Scientist: How can a nanobody grip a surface where oily side chains, charged groups and exposed backbone lie side by side? That is the problem posed by the RRM domain of Drosophila melanogaster nuclear RNA export factor 1.

The target sequence is: WYQVTLQNAQIYEKETLLSALLAAMSPHVFIPQYWRVERNCVIFFTDDYEAAERIQHLGKNGHLPDGYRLMPRVRSGIPLV

The starting nanobody is: QVQLVESGGGLVQTGDSLRLSCAASGRTFNILLMGWFRQAPGKERELVAAIFIRSGNTYYADFAKGRFTISRDNAKNMLYLRMSSLKPEDTAVYYCAAFVVIPLGRNENFLLYWGQGTQVTVSS

Predicted structure:
């Protein structure tokens, strides 16, 4: 499993963040799991290695309409529920 | 669960317009967003357009902006894609999809449901 942390993303609605992830991941389709907000971060998990790798390399491609850039941190981790 | 049935595909000529429809049934109350994807021969399935059910906010892929319009009819549980100025490169199988939100304690999970697809072929 991979943990994805979107730093400083807590101010955005789920639909805004999901829309940006879907756009950045096209044509690859993935399903984020265990989605939650902790402190100032949005956290989710995926077991999809290609999705995790693409998210790691979002860089300039992961921006929102208001100019905010996704700042993903990707690490291996098991979702502890 | 959620069942999705597409219709409206077919053979058209370059420059034509076409409207795709998707009927959603089953447990539709937890749908967060619906969308259209397409898959051309030898390519991966790609997002065309999406609409969030509660807000009505829309997203379009770059190739669809200005030519395609996603819309929905909540009373009929119908999703539509109006395609105009069609080109041969729009030839693909178009799929309706739904993201369903499932609460899980302090977390949320998503399930992705697909329709069977409808063929759109644009001849020169």
């Amino acid at each position: 499993w991979y943990q994805v942390t979107l730093q400083n993303a807590q101010i955005y609605e789920k639909e805004t963040l999901l829309s940006a992830l879907l756009a950045a991941m096209s044509p690859h389709v993935f399903i984020p799991q265990y989605w939650r907000v902790e402190r100032n971060c949005v956290i989710f998990f995926t077991d999809d290695y290609e999705a995790a790798e693409r998210i790691q390399h979002l860089g300039k491609n992961g921006h929102l309409p208001d100019g905010y850039r996704l700042m993903p941190r990707v690490r291996s981790g098991i979702p502890l529920v | 669960q959620v069942q999705l049935v597409e219709s409206g595909g077919g053979l058209v000529q370059t420059g034509d317009s076409l409207r795709l429809s998707c009927a959603a049934s089953g447990r539709t109350f937890n749908i967060l967003l619906m969308g259209w994807f397409r898959q051309a021969p030898g390519k991966e399935r790609e997002l065309v357009a999406a609409i969030f059910i509660r807000s009505g906010n829309t997203y379009y892929a770059d190739f669809a902006k200005g030519r395609f319009t996603i819309s929905r009819d909540n009373a009929k549980n119908m999703l539509y894609l109006r395609m105009s100025s069609l080109k041969p490169e729009d030839t693909a199988v178009y799929y309706c999809a739904a993201f369903v939100v499932i609460p899980l304690g302090r977390n949320e999970n998503f399930l992705l449901y697909w329709g069977q697809g409808t063929q759109v072929t644009v001849s020169s």

Colleague: The site spans a helix, a loop and a strand. All structures and binding changes here are computed, with no measurement to confirm them. Numbering runs sequentially along each chain and follows no antibody scheme.

Scientist: In the opening round, does the Asn109→Asp/Phe110→Tyr variant bind more tightly than its parent sequence, the starting nanobody?

Colleague: No, less tightly by prediction. In the parent's CDR3, Asn109 hydrogen-bonds to the backbone of target Tyr34, and Phe110 rests against target Lys14, Pro32 and Trp35. The variant has no reliable placement, so contacts cannot show whether the new charge or the new hydroxyl is responsible.

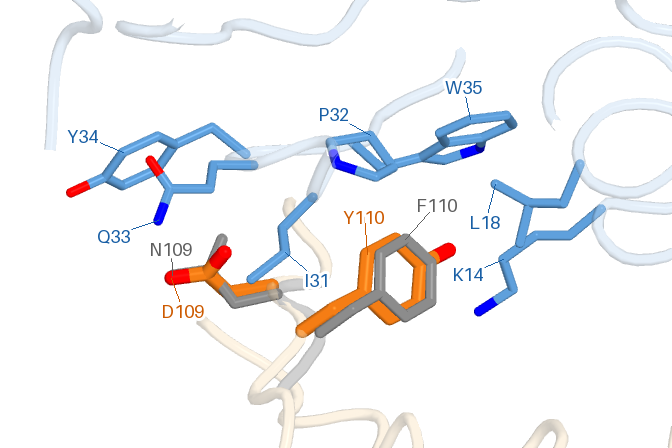
Asn109→Asp/Phe110→Tyr near target Lys14, Pro32, Tyr34 and Trp35, with old side chains gray, new ones orange and target residues blue. In every panel, a dashed line is a polar contact in that particular model; the discussion ignores those that don't recur across predictions.

Scientist: Would Leu32→Tyr/Phe99→Tyr compromise the binder's hold?

Colleague: Unlikely; the predicted hold tightens. In CDR1, Leu32 only grazes the target helix, whereas Tyr32 lies against target Lys14, Glu15 and Leu18 and hydrogen-bonds to the Glu15 backbone. In CDR3, Tyr99 turns a faint contact with target Phe30 into a hydrogen bond to its backbone. Both tyrosines seem to reach polar partners that the old side chains cannot, though the credit cannot be divided. Both enter the parent sequence.

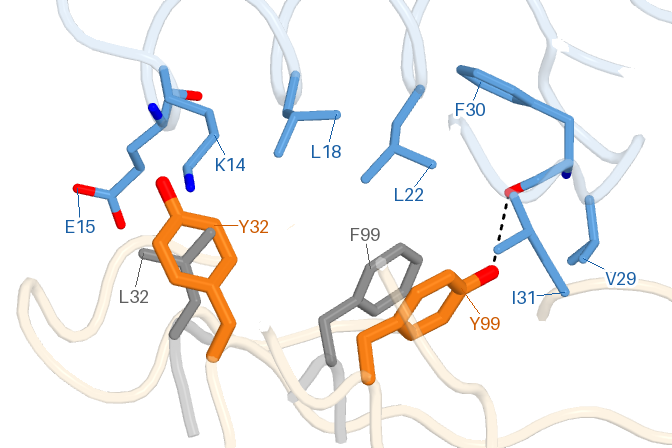
Leu32→Tyr/Phe99→Tyr beside target Lys14, Glu15, Leu18 and Phe30.

Scientist: Does Tyr32→Asp/Val101→Gln make it a weaker binder?

Colleague: Yes, it is predicted to be weaker, and the modelled pose becomes uncertain. Val101 in CDR3 only skims target Lys14 in the parent, while Tyr32 covers part of the helix. Aspartate removes that ring and could bring negative charge near target Glu15, but the glutamine may also contribute.

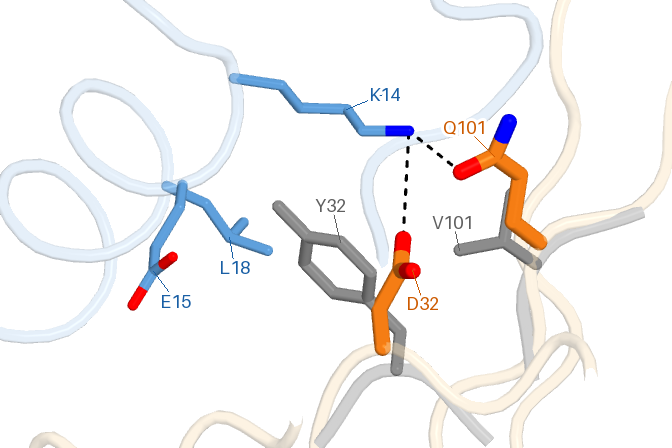
Tyr32→Asp/Val101→Gln with target Lys14, Glu15 and Leu18.

Scientist: Does the Asn107→Met variant bind more tightly than the parent sequence?

Colleague: No, about as tightly in the prediction. Both CDR3 side chains lie against target Tyr34 and Arg36. Methionine gives up the hydrogen bond to that arginine but reaches target Val81, perhaps an even trade. Asn107 stays.

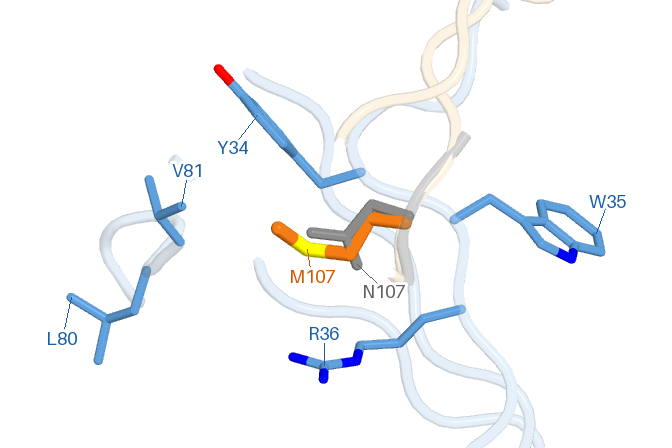
Asn107→Met among target Tyr34, Arg36 and Val81.

Scientist: Is Tyr59→Leu likely to loosen the grip?

Colleague: No, the computed grip tightens. Tyr59 in CDR2 touches target Ala23 and hydrogen-bonds to target Ser26. Leucine forgoes that bond and settles against target Leu22 and Ala23, while the binder's framework Leu47 gains contact with target Pro27. A compact hydrocarbon apparently suits this nonpolar patch, even though the binder's Glu108 loses its backbone pairing with target Tyr34. Leu59 is carried forward.

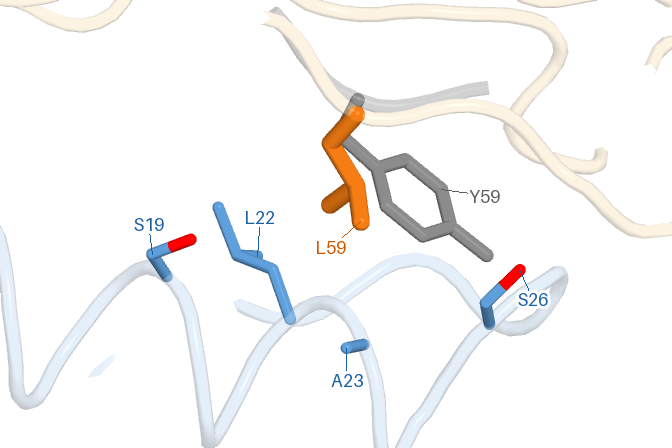
Tyr59→Leu near target Leu22, Ala23 and Ser26.

Scientist: Does Ser55→Lys/Leu104→Asn weaken binding?

Colleague: Yes, according to the prediction. Lys55 in CDR2 forms a salt bridge with target Glu13, but the hydrogen bonds from the binder's Ser55 and Asn57 to target Glu15 disappear. In CDR3, Leu104 leans on target Tyr34, whereas asparagine finds no lasting partner. The salt bridge, probably exposed to water, does not seem to repay these combined losses, so the pair is dropped.

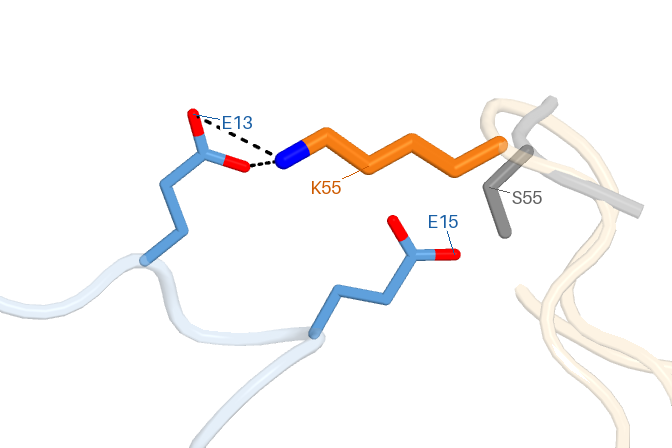
Ser55→Lys beside target Glu13 and Glu15.

Scientist: Does Phe52→Arg/Tyr99→His give tighter binding than the parent sequence?

Colleague: No, far looser binding is predicted, without a dependable pose. The edits replace the CDR2 ring lying on target Glu15 and Ser19 with a flexible, charged chain, and remove the hydroxyl that reaches the backbone of target Phe30. Either could matter.

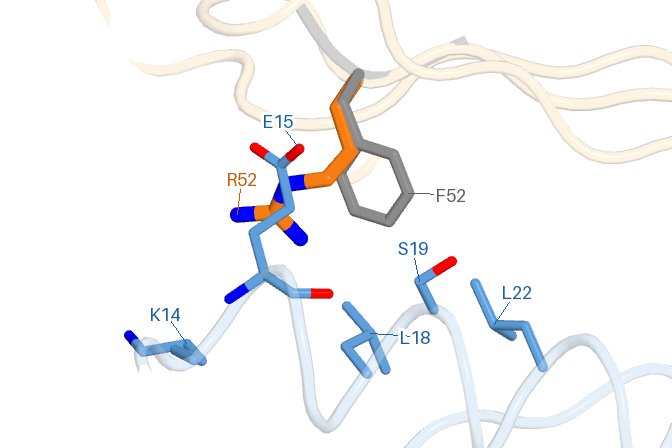
Phe52→Arg, with the variant laid onto the earlier design's pose, near target Glu15, Leu18 and Ser19.

Scientist: With Leu59 now in the parent sequence, would Asn107→Met compromise the hold?

Colleague: Unlikely; the predicted hold stays about the same. Methionine again exchanges the hydrogen bond to target Arg36 for contact with target Val81. Elsewhere, the binder's Glu108 regains its pairing with target Tyr34, its Asn109 bonds to target Gln33, and its Trp114 meets target Val29. These extra contacts bring no clear benefit, and Asn107 remains.

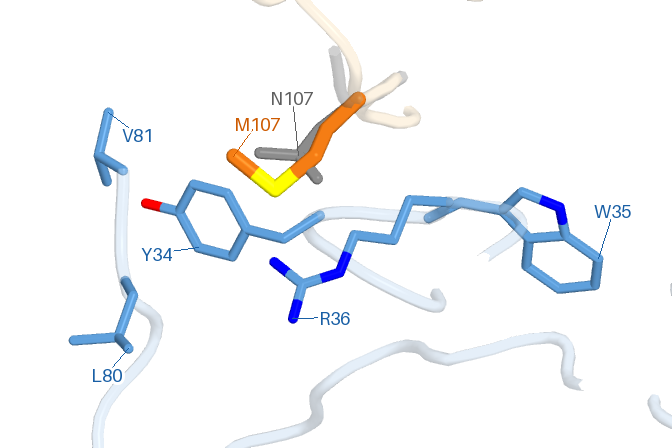
Asn107→Met in the Leu59 background, with target Tyr34, Arg36 and Val81.

Scientist: Does Leu112→Val make this a weaker binder?

Colleague: No, a stronger one by prediction. Either CDR3 side chain touches target Ile31, so the visible differences lie elsewhere. The binder's Tyr99 now also meets that isoleucine, and its Glu108 recovers the backbone pairing with target Tyr34, although its Asn107 packs less against target Arg36. The shorter side chain may let the loop seat more closely. Val112 joins the parent sequence.

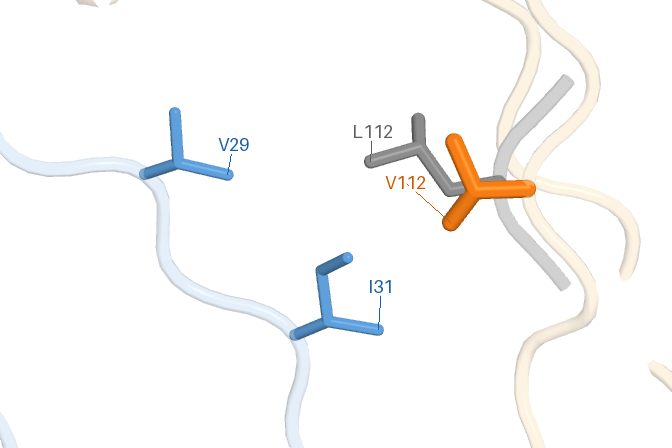
Leu112→Val next to target Val29 and Ile31.

Scientist: Does the Tyr32→Gly variant bind more tightly?

Colleague: No, it is predicted to bind far less tightly. Glycine keeps neither the packing on target Lys14, Glu15 and Leu18 nor the hydrogen bond to the helix backbone, and it may make CDR1 floppier. Because this edit comes alone, it supports a substantial role for Tyr32, which stays.

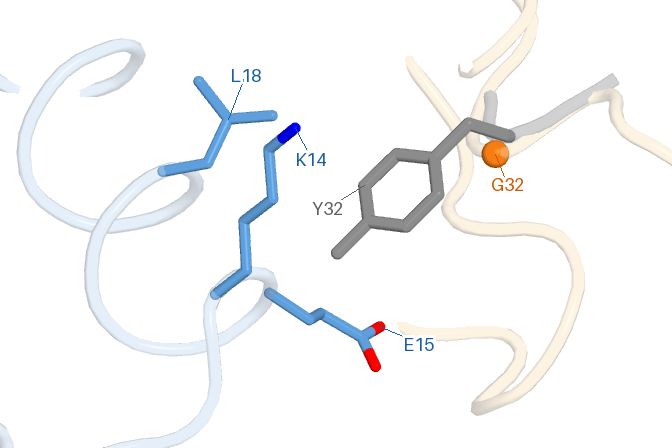
Tyr32→Gly opposite target Lys14, Glu15 and Leu18.

Scientist: Would Phe52→Gly/Leu59→Phe undermine the hold?

Colleague: Yes, severely in the model. Phe52 covers target Glu15, Leu18 and Ser19, while glycine hardly reaches the helix. Phe59 sits on target Ser19, away from the patch that leucine occupies. The whole binder shifts, making some new helix contacts, but its Leu47 loses a backbone bond to target Pro27. A cavity at one position and added bulk at the other could both disturb the fit, and neither edit is kept.

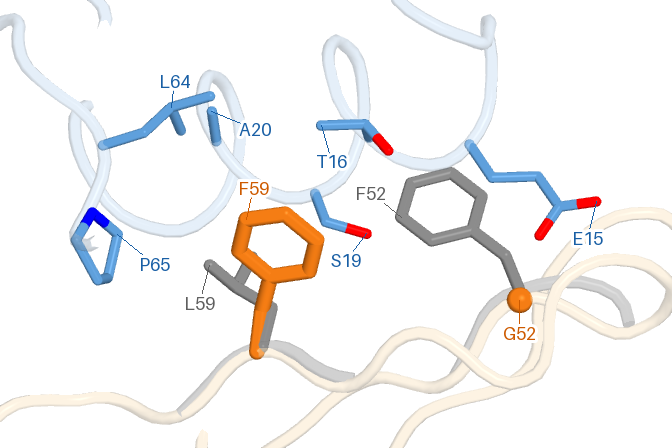
Phe52→Gly/Leu59→Phe, with the old binder laid onto the new pose, near target Glu15, Ser19 and Ala20.

Scientist: Is the binder weaker with Leu59→Met?

Colleague: Yes, weaker by computation. Methionine touches the same target residues, Leu22 and Ala23, so local contacts do not explain the result, although the binder's Glu108 loses its pairing with target Tyr34. Leucine's branched, less flexible shape may fit better, and it is retained.

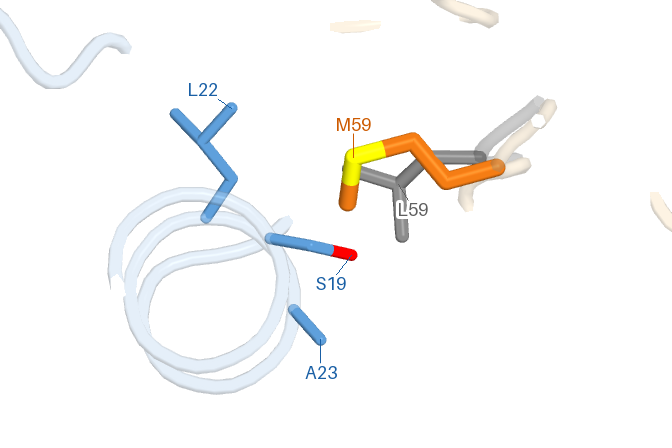
Leu59→Met against target Leu22 and Ala23.

Scientist: Does the Leu33→Tyr/Phe52→Asn variant bind more tightly than the parent sequence?

Colleague: No, much less tightly by prediction. In CDR1, Leu33 only brushes the helix, while Tyr33 lies along target Leu18, Ser19 and Leu22 and hydrogen-bonds to that serine and the backbone of target Glu15. The binder's Arg54 also gains a salt bridge to that glutamate. However, Asn52 scarcely meets the target, and the binder's Ser55 and Asn57 lose their hydrogen bonds. The gains apparently cannot offset the disruption of CDR2, though the effect of Tyr33 alone is unknown.

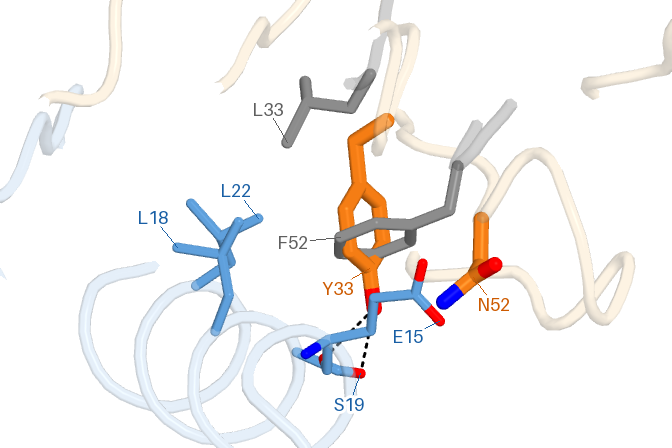
Leu33→Tyr/Phe52→Asn along target Glu15, Leu18, Ser19 and Leu22.

Scientist: Would Leu59→Ser compromise the hold?

Colleague: Yes, a large loss is predicted. Serine falls short of target Leu22 and only grazes target Ala23, and the binder's framework Arg45 loses contact with target Val29. A small polar side chain probably leaves the nonpolar patch poorly covered, so leucine stays.

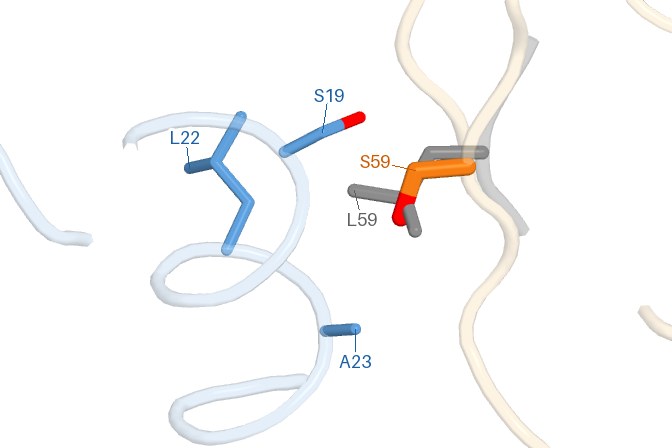
Leu59→Ser facing target Leu22 and Ala23.

Scientist: Does Leu59→Gln make for a weaker binder?

Colleague: Yes, a much weaker one in the prediction. Glutamine has the length that serine lacks, but it turns to target Ser19 and hydrogen-bonds to its backbone, leaving target Leu22 and Ala23. That bond seems a poor substitute for burying hydrocarbon, and the parent sequence is unchanged.

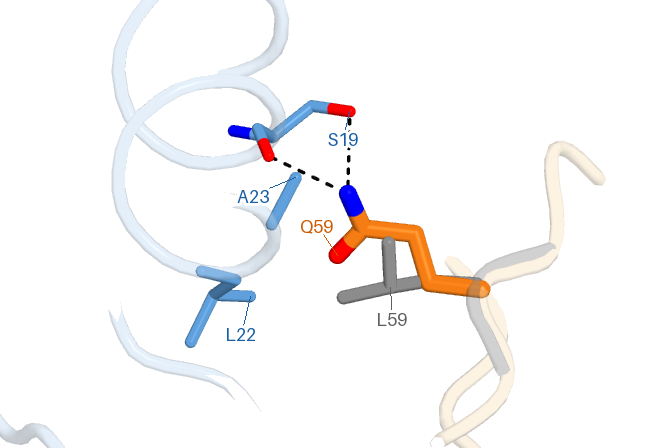
Leu59→Gln near target Ser19, Leu22 and Ala23.

Scientist: Does the Asn57→Thr variant bind more tightly?

Colleague: No, predicted binding is about equal. Asn57 in CDR2 hydrogen-bonds to target Glu15, which threonine only just reaches. That bond may be worth little, perhaps because water competes for it and the binder's Ser55 still serves the same glutamate. The edit is not adopted.

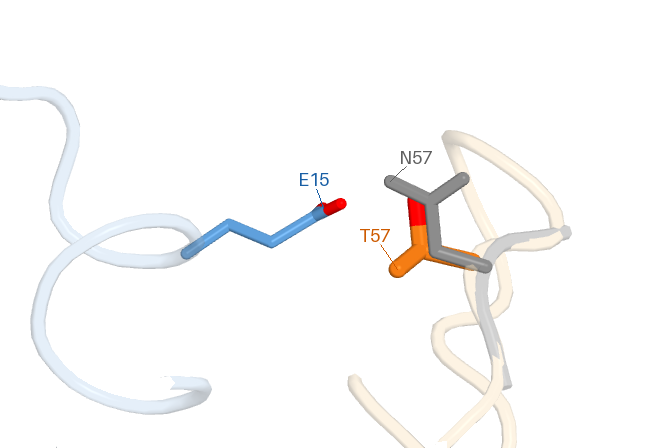
Asn57→Thr beside target Glu15.

Scientist: Which design comes out best overall?

Colleague: The one carrying Leu32→Tyr/Tyr59→Leu/Phe99→Tyr/Leu112→Val. It is predicted to bind far better than the starting nanobody, with a confidently modelled interface.

Its sequence is: QVQLVESGGGLVQTGDSLRLSCAASGRTFNIYLMGWFRQAPGKERELVAAIFIRSGNTLYADFAKGRFTISRDNAKNMLYLRMSSLKPEDTAVYYCAAYVVIPLGRNENFLVYWGQGTQVTVSS

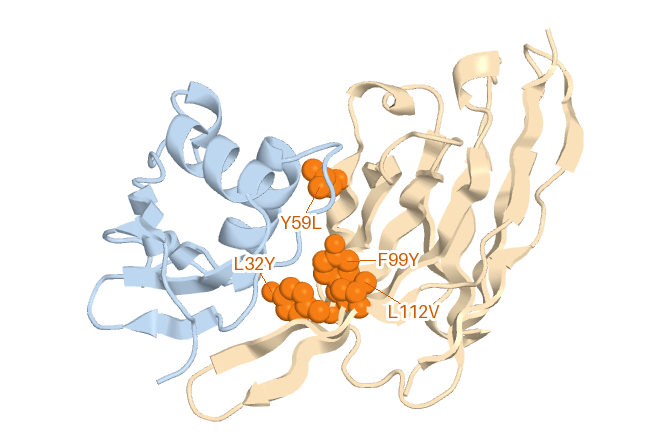
The whole final complex, with the target pale blue, the binder pale orange and side chains that differ from the start as orange spheres.

Scientist: So what does this target want from a binder?

Colleague: The predictions favor close coverage of its helix: tyrosine at binder position 32 over target Lys14, Glu15 and Leu18, and leucine at binder position 59 on target Leu22 and Ala23. They also point to keeping the ring of binder Phe52, although it is only ever replaced alongside another edit.

At the target loop, they favor valine over leucine at binder position 112, beside target Ile31, and support Tyr99, as Tyr32's partner edit, reaching the backbone of target Phe30. The best model also retains binder Glu108, which pairs with the backbone of target Tyr34 and Trp35 and forms a salt bridge to target Lys14, along with binder Asn109 and Phe110. Binder positions 57 and 107 tolerate the alternatives tried.

The predictions argue against stripping the rings from binder positions 32 and 52, putting small or polar side chains at 59, and giving up a well-fitted nonpolar contact merely to gain a hydrogen bond or salt bridge.